# Tuning a minibinder's interface with SarZ

SarZ from Companilactobacillus is a helix-turn-helix transcriptional regulator. The site considered here spans several helices and their adjoining loops, mixing nonpolar patches with charged side chains.

Target sequence: MNNDQINLIRQFNRQYTNTLGLMNKQVFNTNLSFPEARVLMAISHETTPMNVSHQLNLDASYTSRVIKKLTNLKYVQKIQSTIDARSKNISLTESGKQLLSIIDSDSNDQIQNLISNLTKSQQKDLYKAFETINNILFKDDGE

Starting minibinder, 69 residues: GARRLLEALQRLFEAVQAGKVTIEELKEGIDIAKSELPAILAAGDDDDDIILEIYHLIEHLSMYYDAVN

Predicted starting complex, target first:
């Protein structure tokens, strides 16, 4: 692959991250930053702060501070493990689950808005392009 | 200290939003911030909200760097 082809890919990356709003300070209509939203998503099942830190490859002190904030906002709750009384298990509250659902729905709406002015033929072409990219770059997509 | 690092990170974030920073300058800014953070944490008199915001900006800028580099 020559430099012009590499630059095409890098130019797409910059344009697409801007389109997705990656540099927005907050995720959609929430008070969460993107890193904080990642932490919330990692708590979708009962877990521990250590598992969240490891799963996301985040600094342990940062992870603990984010979990404290999410708990104060009533999105996360601490639960005592019936197996290990010293374990600090955490899970989403009902409000936390609702917030995660809103983020998911707004993410889908963002994609729908992106493609809303495309013809059906263009949408099909776009889907095939991303399918090809995923097959080439991300072979193990969780099947 | 911590407030100065926070303000520097905020200016970097705004410059990235405005497209005024090269990929190399972004990387350097992230690396400098990561290098300064341990001393700020060791000082031990920090406002928790300031420290959290520093972490947010470093992580957010790093995510962007990884996406566009």
């Amino acid at each position: 692959m020559n430099n012009d082809q590499i630059n095409l890919i890098r130019q797409f990356n910059r344009q697409y991250t801007n389109t997705l709003g990656l540099m927005n300070k907050q995720v959609f209509n929430t008070n969460l930053s993107f890193p904080e939203a990642r932490v919330l998503m990692a708590i979708s099942h009962e877990t521990t702060p250590m598992n969240v830190s490891h799963q996301l490859n985040l600094d342990a002190s940062y992870t603990s501070r984010v979990i404290k904030k999410l708990t104060n906002l009533k999105y996360v709750q601490k639960i005592q493990s019936t197996i290990d009384a010293r374990s600090k298990n955490i899970s989403l509250t009902e409000s936390g689950k609702q917030l995660l659902s809103i983020i998911d729905s707004d993410s889908n709406d963002q994609i729908q808005n992106l493609i809303s002015n495309l013809t059906k033929s263009q949408q099909k072409d776009l889907y095939k392009a991303f399918e090809t990219i995923n097959n080439i770059l991300f072979k193990d997509d969780g099947e | 200290g911590a407030r100065r690092l926070l303000e520097a990170l905020q200016r970097l974030f705004e410059a990235v939003q405005a497209g005024k920073v090269t990929i190399e300058e972004l990387k350097e800014g992230i690396d400098i911030a990561k290098s300064e953070l341990p001393a700020i944490l060791a000082a031990g008199d920090d406002d928790d909200d300031i420290i959290l915001e520093i972490y947010h900006l470093i992580e957010h800028l790093s995510m962007y760097y990884d996406a566009v580099n």

All structures and binding outcomes were predicted from modeled complexes of the two proteins, rather than measured. Each variant was made from the best design so far, called the current lead, and compared with it.

## Helix 1 and the face of helix 3

Binder Gln17 to Arg had a neutral predicted effect on binding. Both side chains reached from helix 1 to rest against target Met23 and hydrogen-bond to its backbone. Either can donate a hydrogen bond, and the added charge apparently offered nothing more.

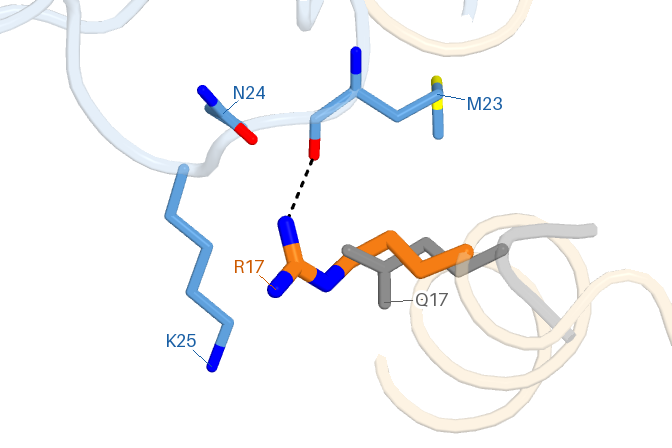
Gln17 to Arg beside target Met23, Asn24 and Lys25, with the old side chain gray, the new one orange and target residues blue. Here and below, any dashes link polar atoms that lie close in one sampled model; some don't hold up in repeat predictions, and the text doesn't count them.

With Ile51 changed to Val in helix 3, the binder was predicted to hold about as tightly as the current lead. Isoleucine lay against target Arg65, whereas the shorter valine only grazed it, suggesting that close packing here mattered little.

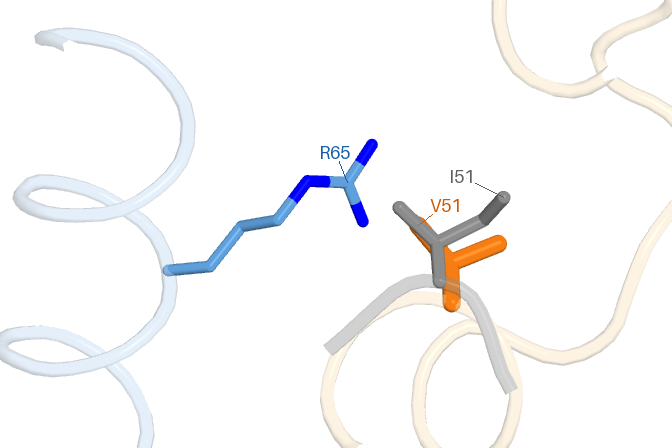
Ile51 to Val beside target Arg65.

The His60 to Lys variant underperformed the current lead in predicted binding. Histidine had hydrogen-bonded to the backbone of target Leu22 and leaned on Pro35. The variant could not be placed reliably, perhaps because a flexible lysine cannot supply a ring's combination of packing and directed bonding.

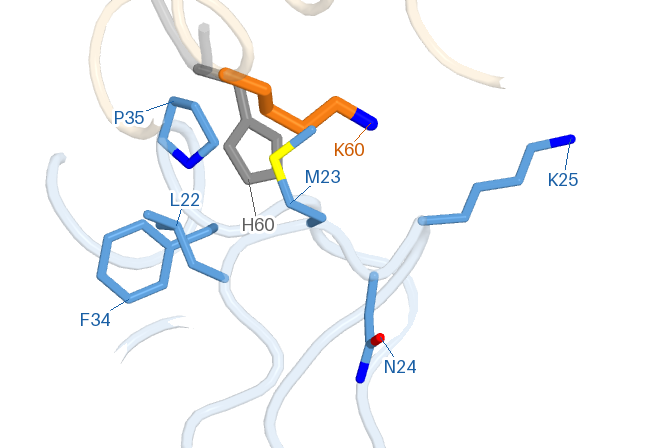
His60 to Lys near target Leu22, Met23, Phe34 and Pro35.

Ala67 to Val was computed to be neutral for binding. Alanine had only brushed target Asn13, Thr17 and Leu22, while valine settled against the latter two. Binder His60 gained contact with target Met23, but binder Val68 lost target Thr17, so the changes may have canceled out.

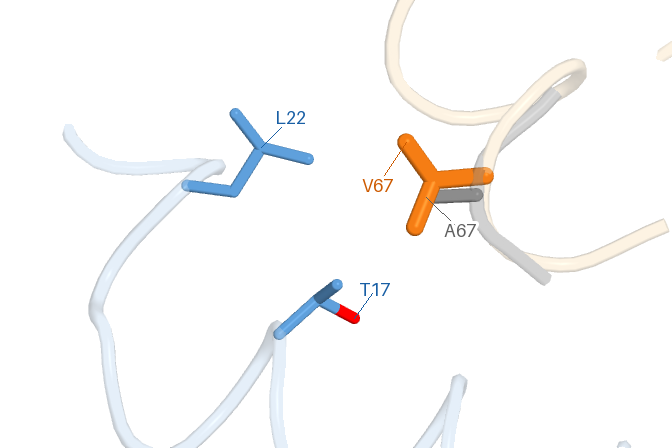
Ala67 to Val beside target Thr17 and Leu22.

Changing Val68 to Glu gave a looser predicted binder than the current lead. Valine, at the end of helix 3, had nestled against target Arg14 and Thr17, and the variant's position was uncertain. Despite the nearby arginine, this spot probably suited a compact side chain better than a long, charged one.

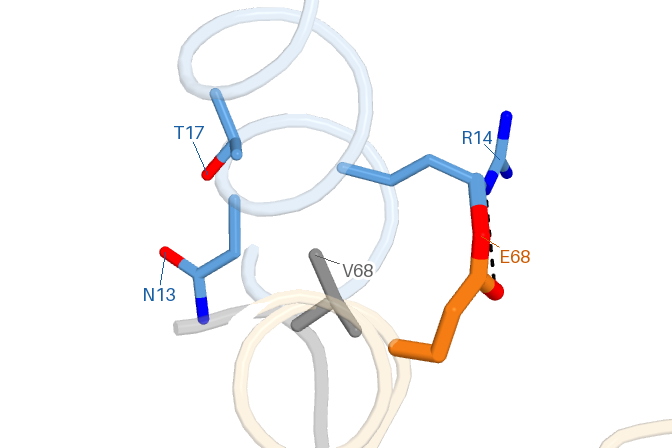
Val68 to Glu near target Asn13, Arg14 and Thr17.

The Val16 to Ile variant matched the current lead in modeled binding. Both branched, nonpolar residues met target Met23 from helix 1, and the extra carbon found no new partner.

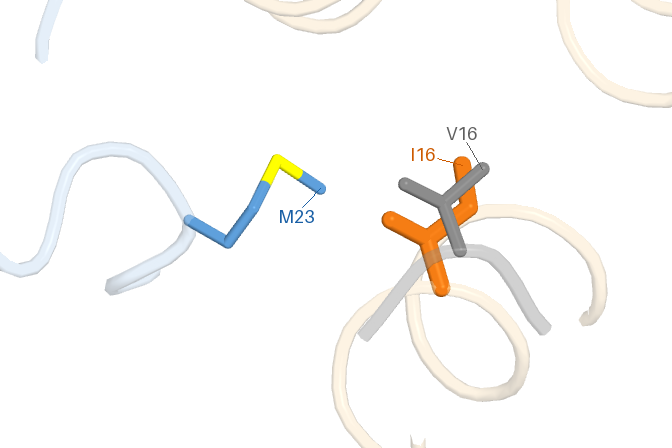
Val16 to Ile beside target Met23.

## The start and middle of helix 3

Glu59 to Asp left predicted binding about the same. The shorter acid kept contact with target Pro35 but no longer reached Leu58, and binder Val68 slipped away from target Thr17. Neither lost contact appeared essential.

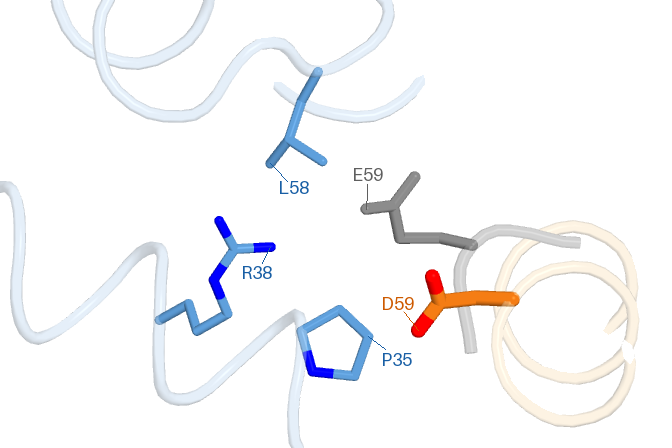
Glu59 to Asp near target Pro35, Arg38 and Leu58.

Changing Tyr55 to Trp produced a tighter predicted binder, which became the current lead. Tyrosine had covered target Asp59, Tyr62 and Arg65, and tryptophan kept these while extending to Ser61. Its broader ring system probably covered this patch more fully, and aromatic faces generally pair well with tyrosine and arginine.

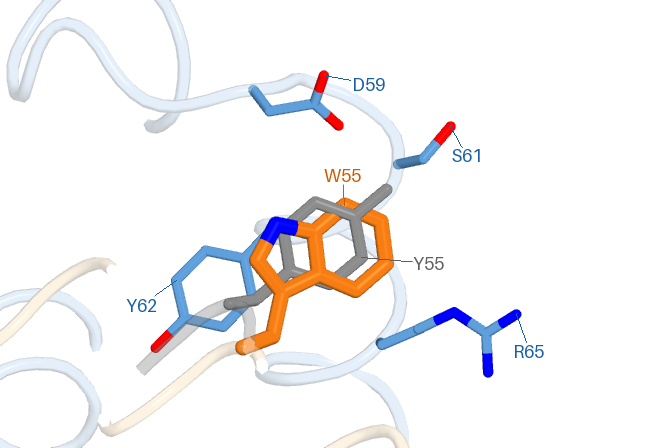
Tyr55 to Trp with target Asp59, Ser61, Tyr62 and Arg65.

The Leu61 to Thr variant fell far short of the current lead in predicted binding. Leucine had only skimmed target Met23, yet the variant had no dependable bound arrangement, so direct contacts did not explain the loss. Leucine may have supported the binder's own fold, which a polar residue less suited to helices could unsettle.

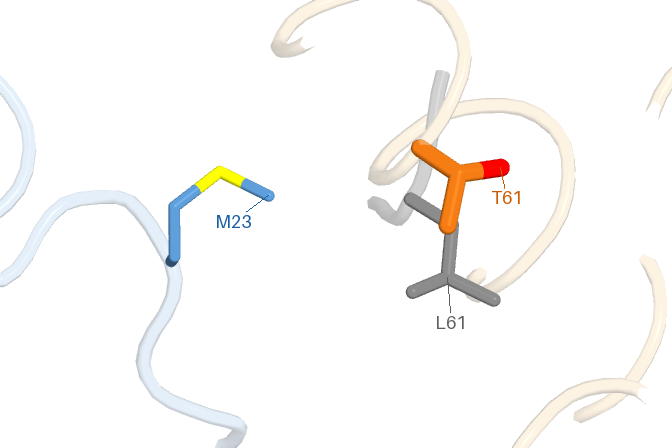
Leu61 to Thr near target Met23.

Leu52 to Gln was predicted to be unfavorable for binding. Leucine had fitted against target Tyr62, Arg65 and Lys69, whereas glutamine kept only Arg65, adding a hydrogen bond to it. Binder His56 also traded its hydrogen bonds with target Glu36 and Tyr62 for one with Ser33, and binder Met63 gained contact with target Pro35. These additions apparently could not repay the lost packing and bonding.

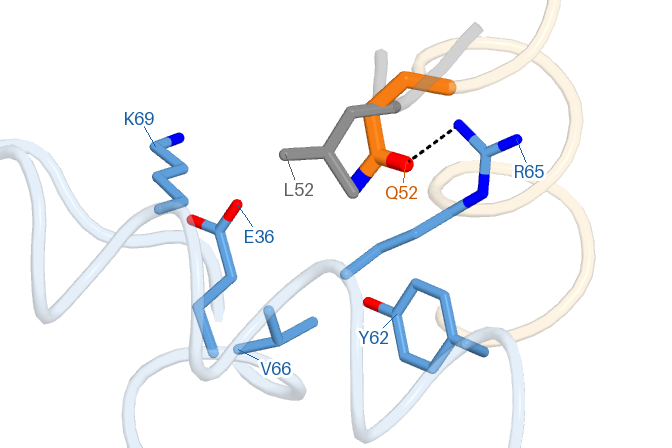
Leu52 to Gln among target Glu36, Tyr62, Arg65, Val66 and Lys69.

With Ile51 changed to Leu, the binder was expected to hold more loosely than the current lead. Isoleucine touched target Arg65 only lightly in this lead, and leucine made no consistent target contact. Since valine had been tolerated, branching close to the backbone may have mattered more than size.

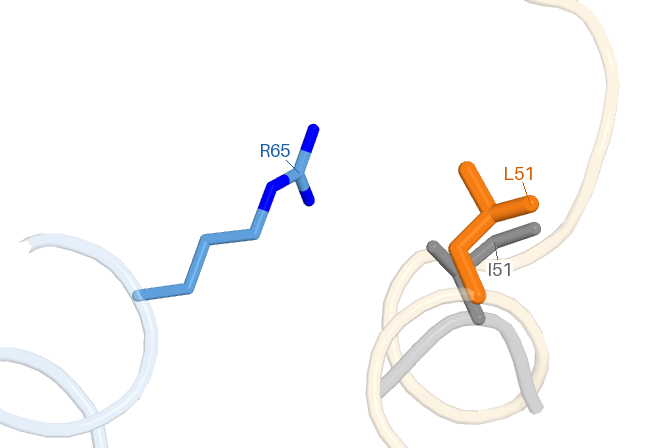
Ile51 to Leu beside target Arg65.

## The C-terminus and the helix leading to it

The Asn69 to Arg variant outperformed the current lead in predicted binding and replaced it, carrying Trp55 along. The terminal asparagine had grazed target Arg10, and arginine grazed both Arg10 and Arg14. Such faint contacts between like charges did not explain the gain.

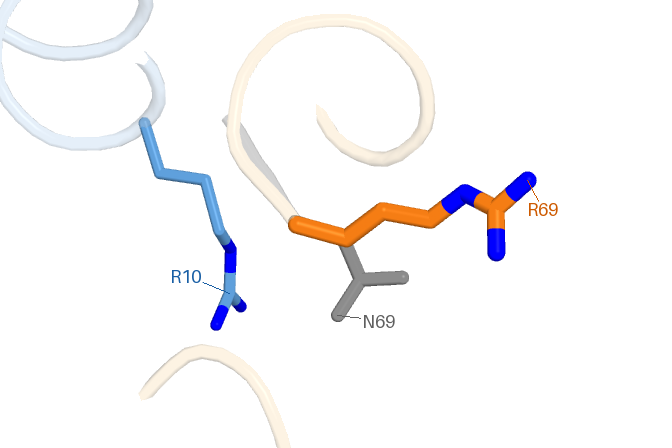
Asn69 to Arg near target Arg10.

Tyr64 to Glu was strongly unfavorable for computed binding. Tyrosine had lain across target Thr17, Leu22 and Met23 while hydrogen-bonding to Asn18, and the variant yielded no trustworthy placement. A charged carboxylate was probably a poor replacement for a ring on this largely nonpolar patch.

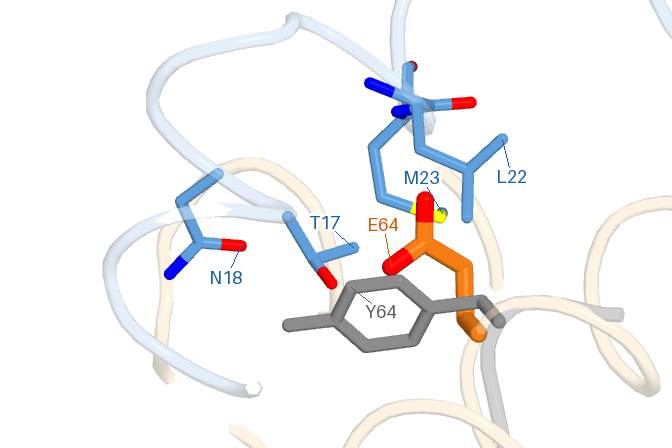
Tyr64 to Glu, laid onto the earlier design's pose, with target Thr17, Asn18, Leu22 and Met23.

Changing His56 to Thr gave a far tighter predicted binder, which became the current lead with Trp55 and Arg69 retained. Histidine, midway along helix 3, had touched and hydrogen-bonded to target Glu36 and Tyr62. Threonine still touched both and kept the bond to Tyr62, giving up the bond to Glu36 while gaining contact with Pro35. Its compact pairing of methyl and hydroxyl groups likely fitted this mixed surface better, suggesting that fit can outweigh a hydrogen bond.

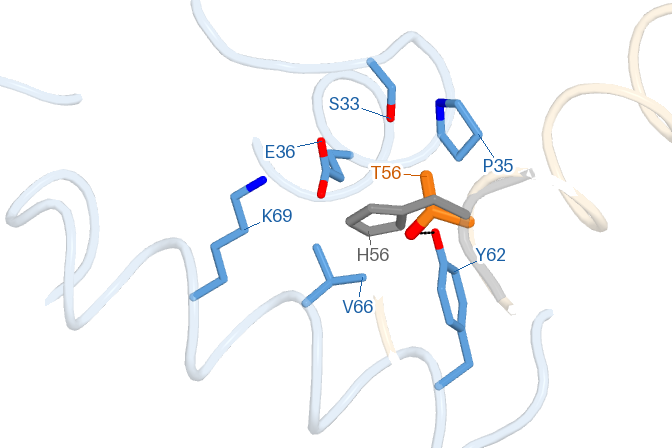
His56 to Thr among target Ser33, Pro35, Glu36 and Tyr62.

The Arg69 to Ser variant paralleled the current lead in predicted binding, so arginine stayed. In this background, either residue made a backbone hydrogen bond with target Arg10. That argued against a need for a long, positive side chain at the terminus.

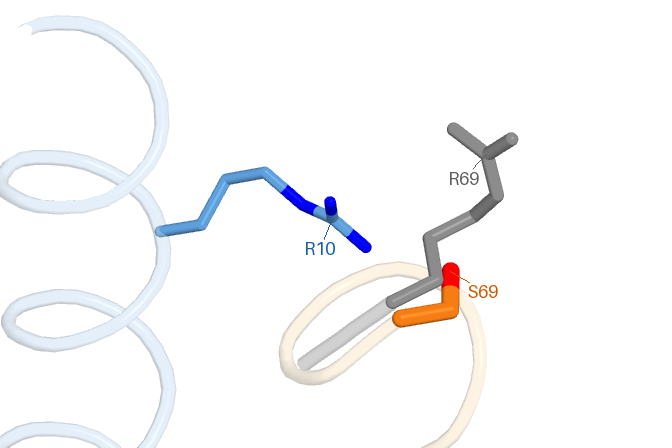
Arg69 to Ser beside target Arg10.

Tyr64 to Asn had a severely unfavorable predicted effect. Asparagine kept contact with target Met23 but lost Thr17, Leu22 and Asn18, including the hydrogen bond, and binder Val68 also lost target Thr17. Because both a neutral and an acidic replacement fared badly, the missing phenolic ring was a likelier cause than charge alone.

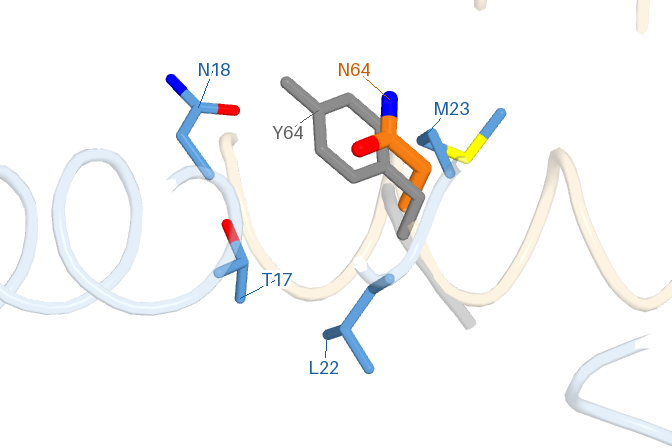
Tyr64 to Asn with target Thr17, Asn18, Leu22 and Met23.

With Val68 changed to Thr, modeled binding was about as tight as in the current lead, and valine remained. The similarly shaped threonine preserved the packing against target Arg14 and Thr17 and the backbone hydrogen bond with Arg14. Set beside the glutamate result, this suggested that some polarity was acceptable in a compact, uncharged residue.

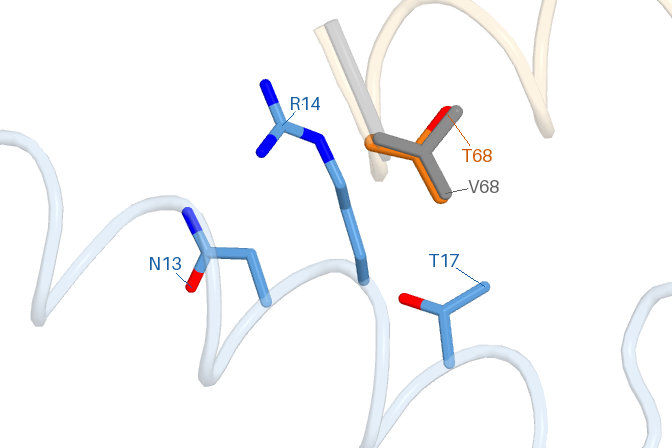
Val68 to Thr near target Asn13, Arg14 and Thr17.

## The interface as a whole

The best design combined Tyr55 to Trp, His56 to Thr and Asn69 to Arg, and was predicted to bind far better than the starting minibinder, with a confidently modeled interface.

Final sequence: GARRLLEALQRLFEAVQAGKVTIEELKEGIDIAKSELPAILAAGDDDDDIILEIWTLIEHLSMYYDAVR

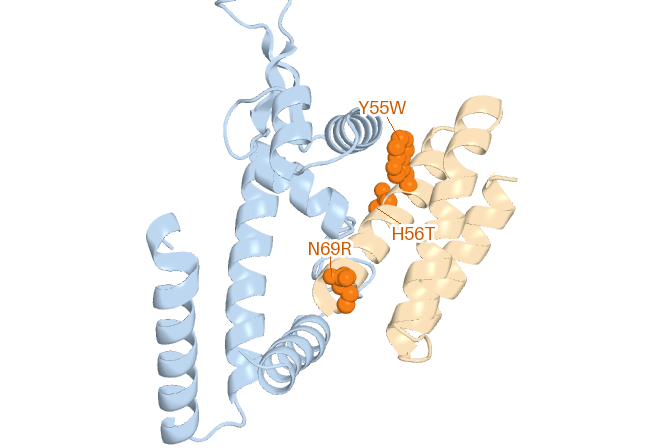
The final complex, with SarZ pale blue, the binder pale orange and the changed side chains Trp55, Thr56 and Arg69 as orange spheres.

The predictions favored an interface carried mainly by binder helix 3. Around target Tyr62, they preferred a nonpolar leucine at binder position 52, a broad aromatic at 55 and a compact, hydrogen-bonding threonine at 56. Around target Leu22, they preferred histidine at binder position 60 and especially tyrosine at 64, both rings that combined packing with a hydrogen bond. Binder Phe13 lay against target Met23 and Lys25, and binder Asp48 formed salt bridges with target Arg65 and Lys68, although neither position was varied.

Binder positions 16, 17, 59 and 67 tolerated the modest changes tried, 51 and 68 suited side chains branched near the backbone, and arginine or serine served at 69. The predictions argued against glutamine at 52, leucine at 51, lysine at 60 and glutamate at 68, and most strongly against trading Leu61 or Tyr64 for smaller polar residues.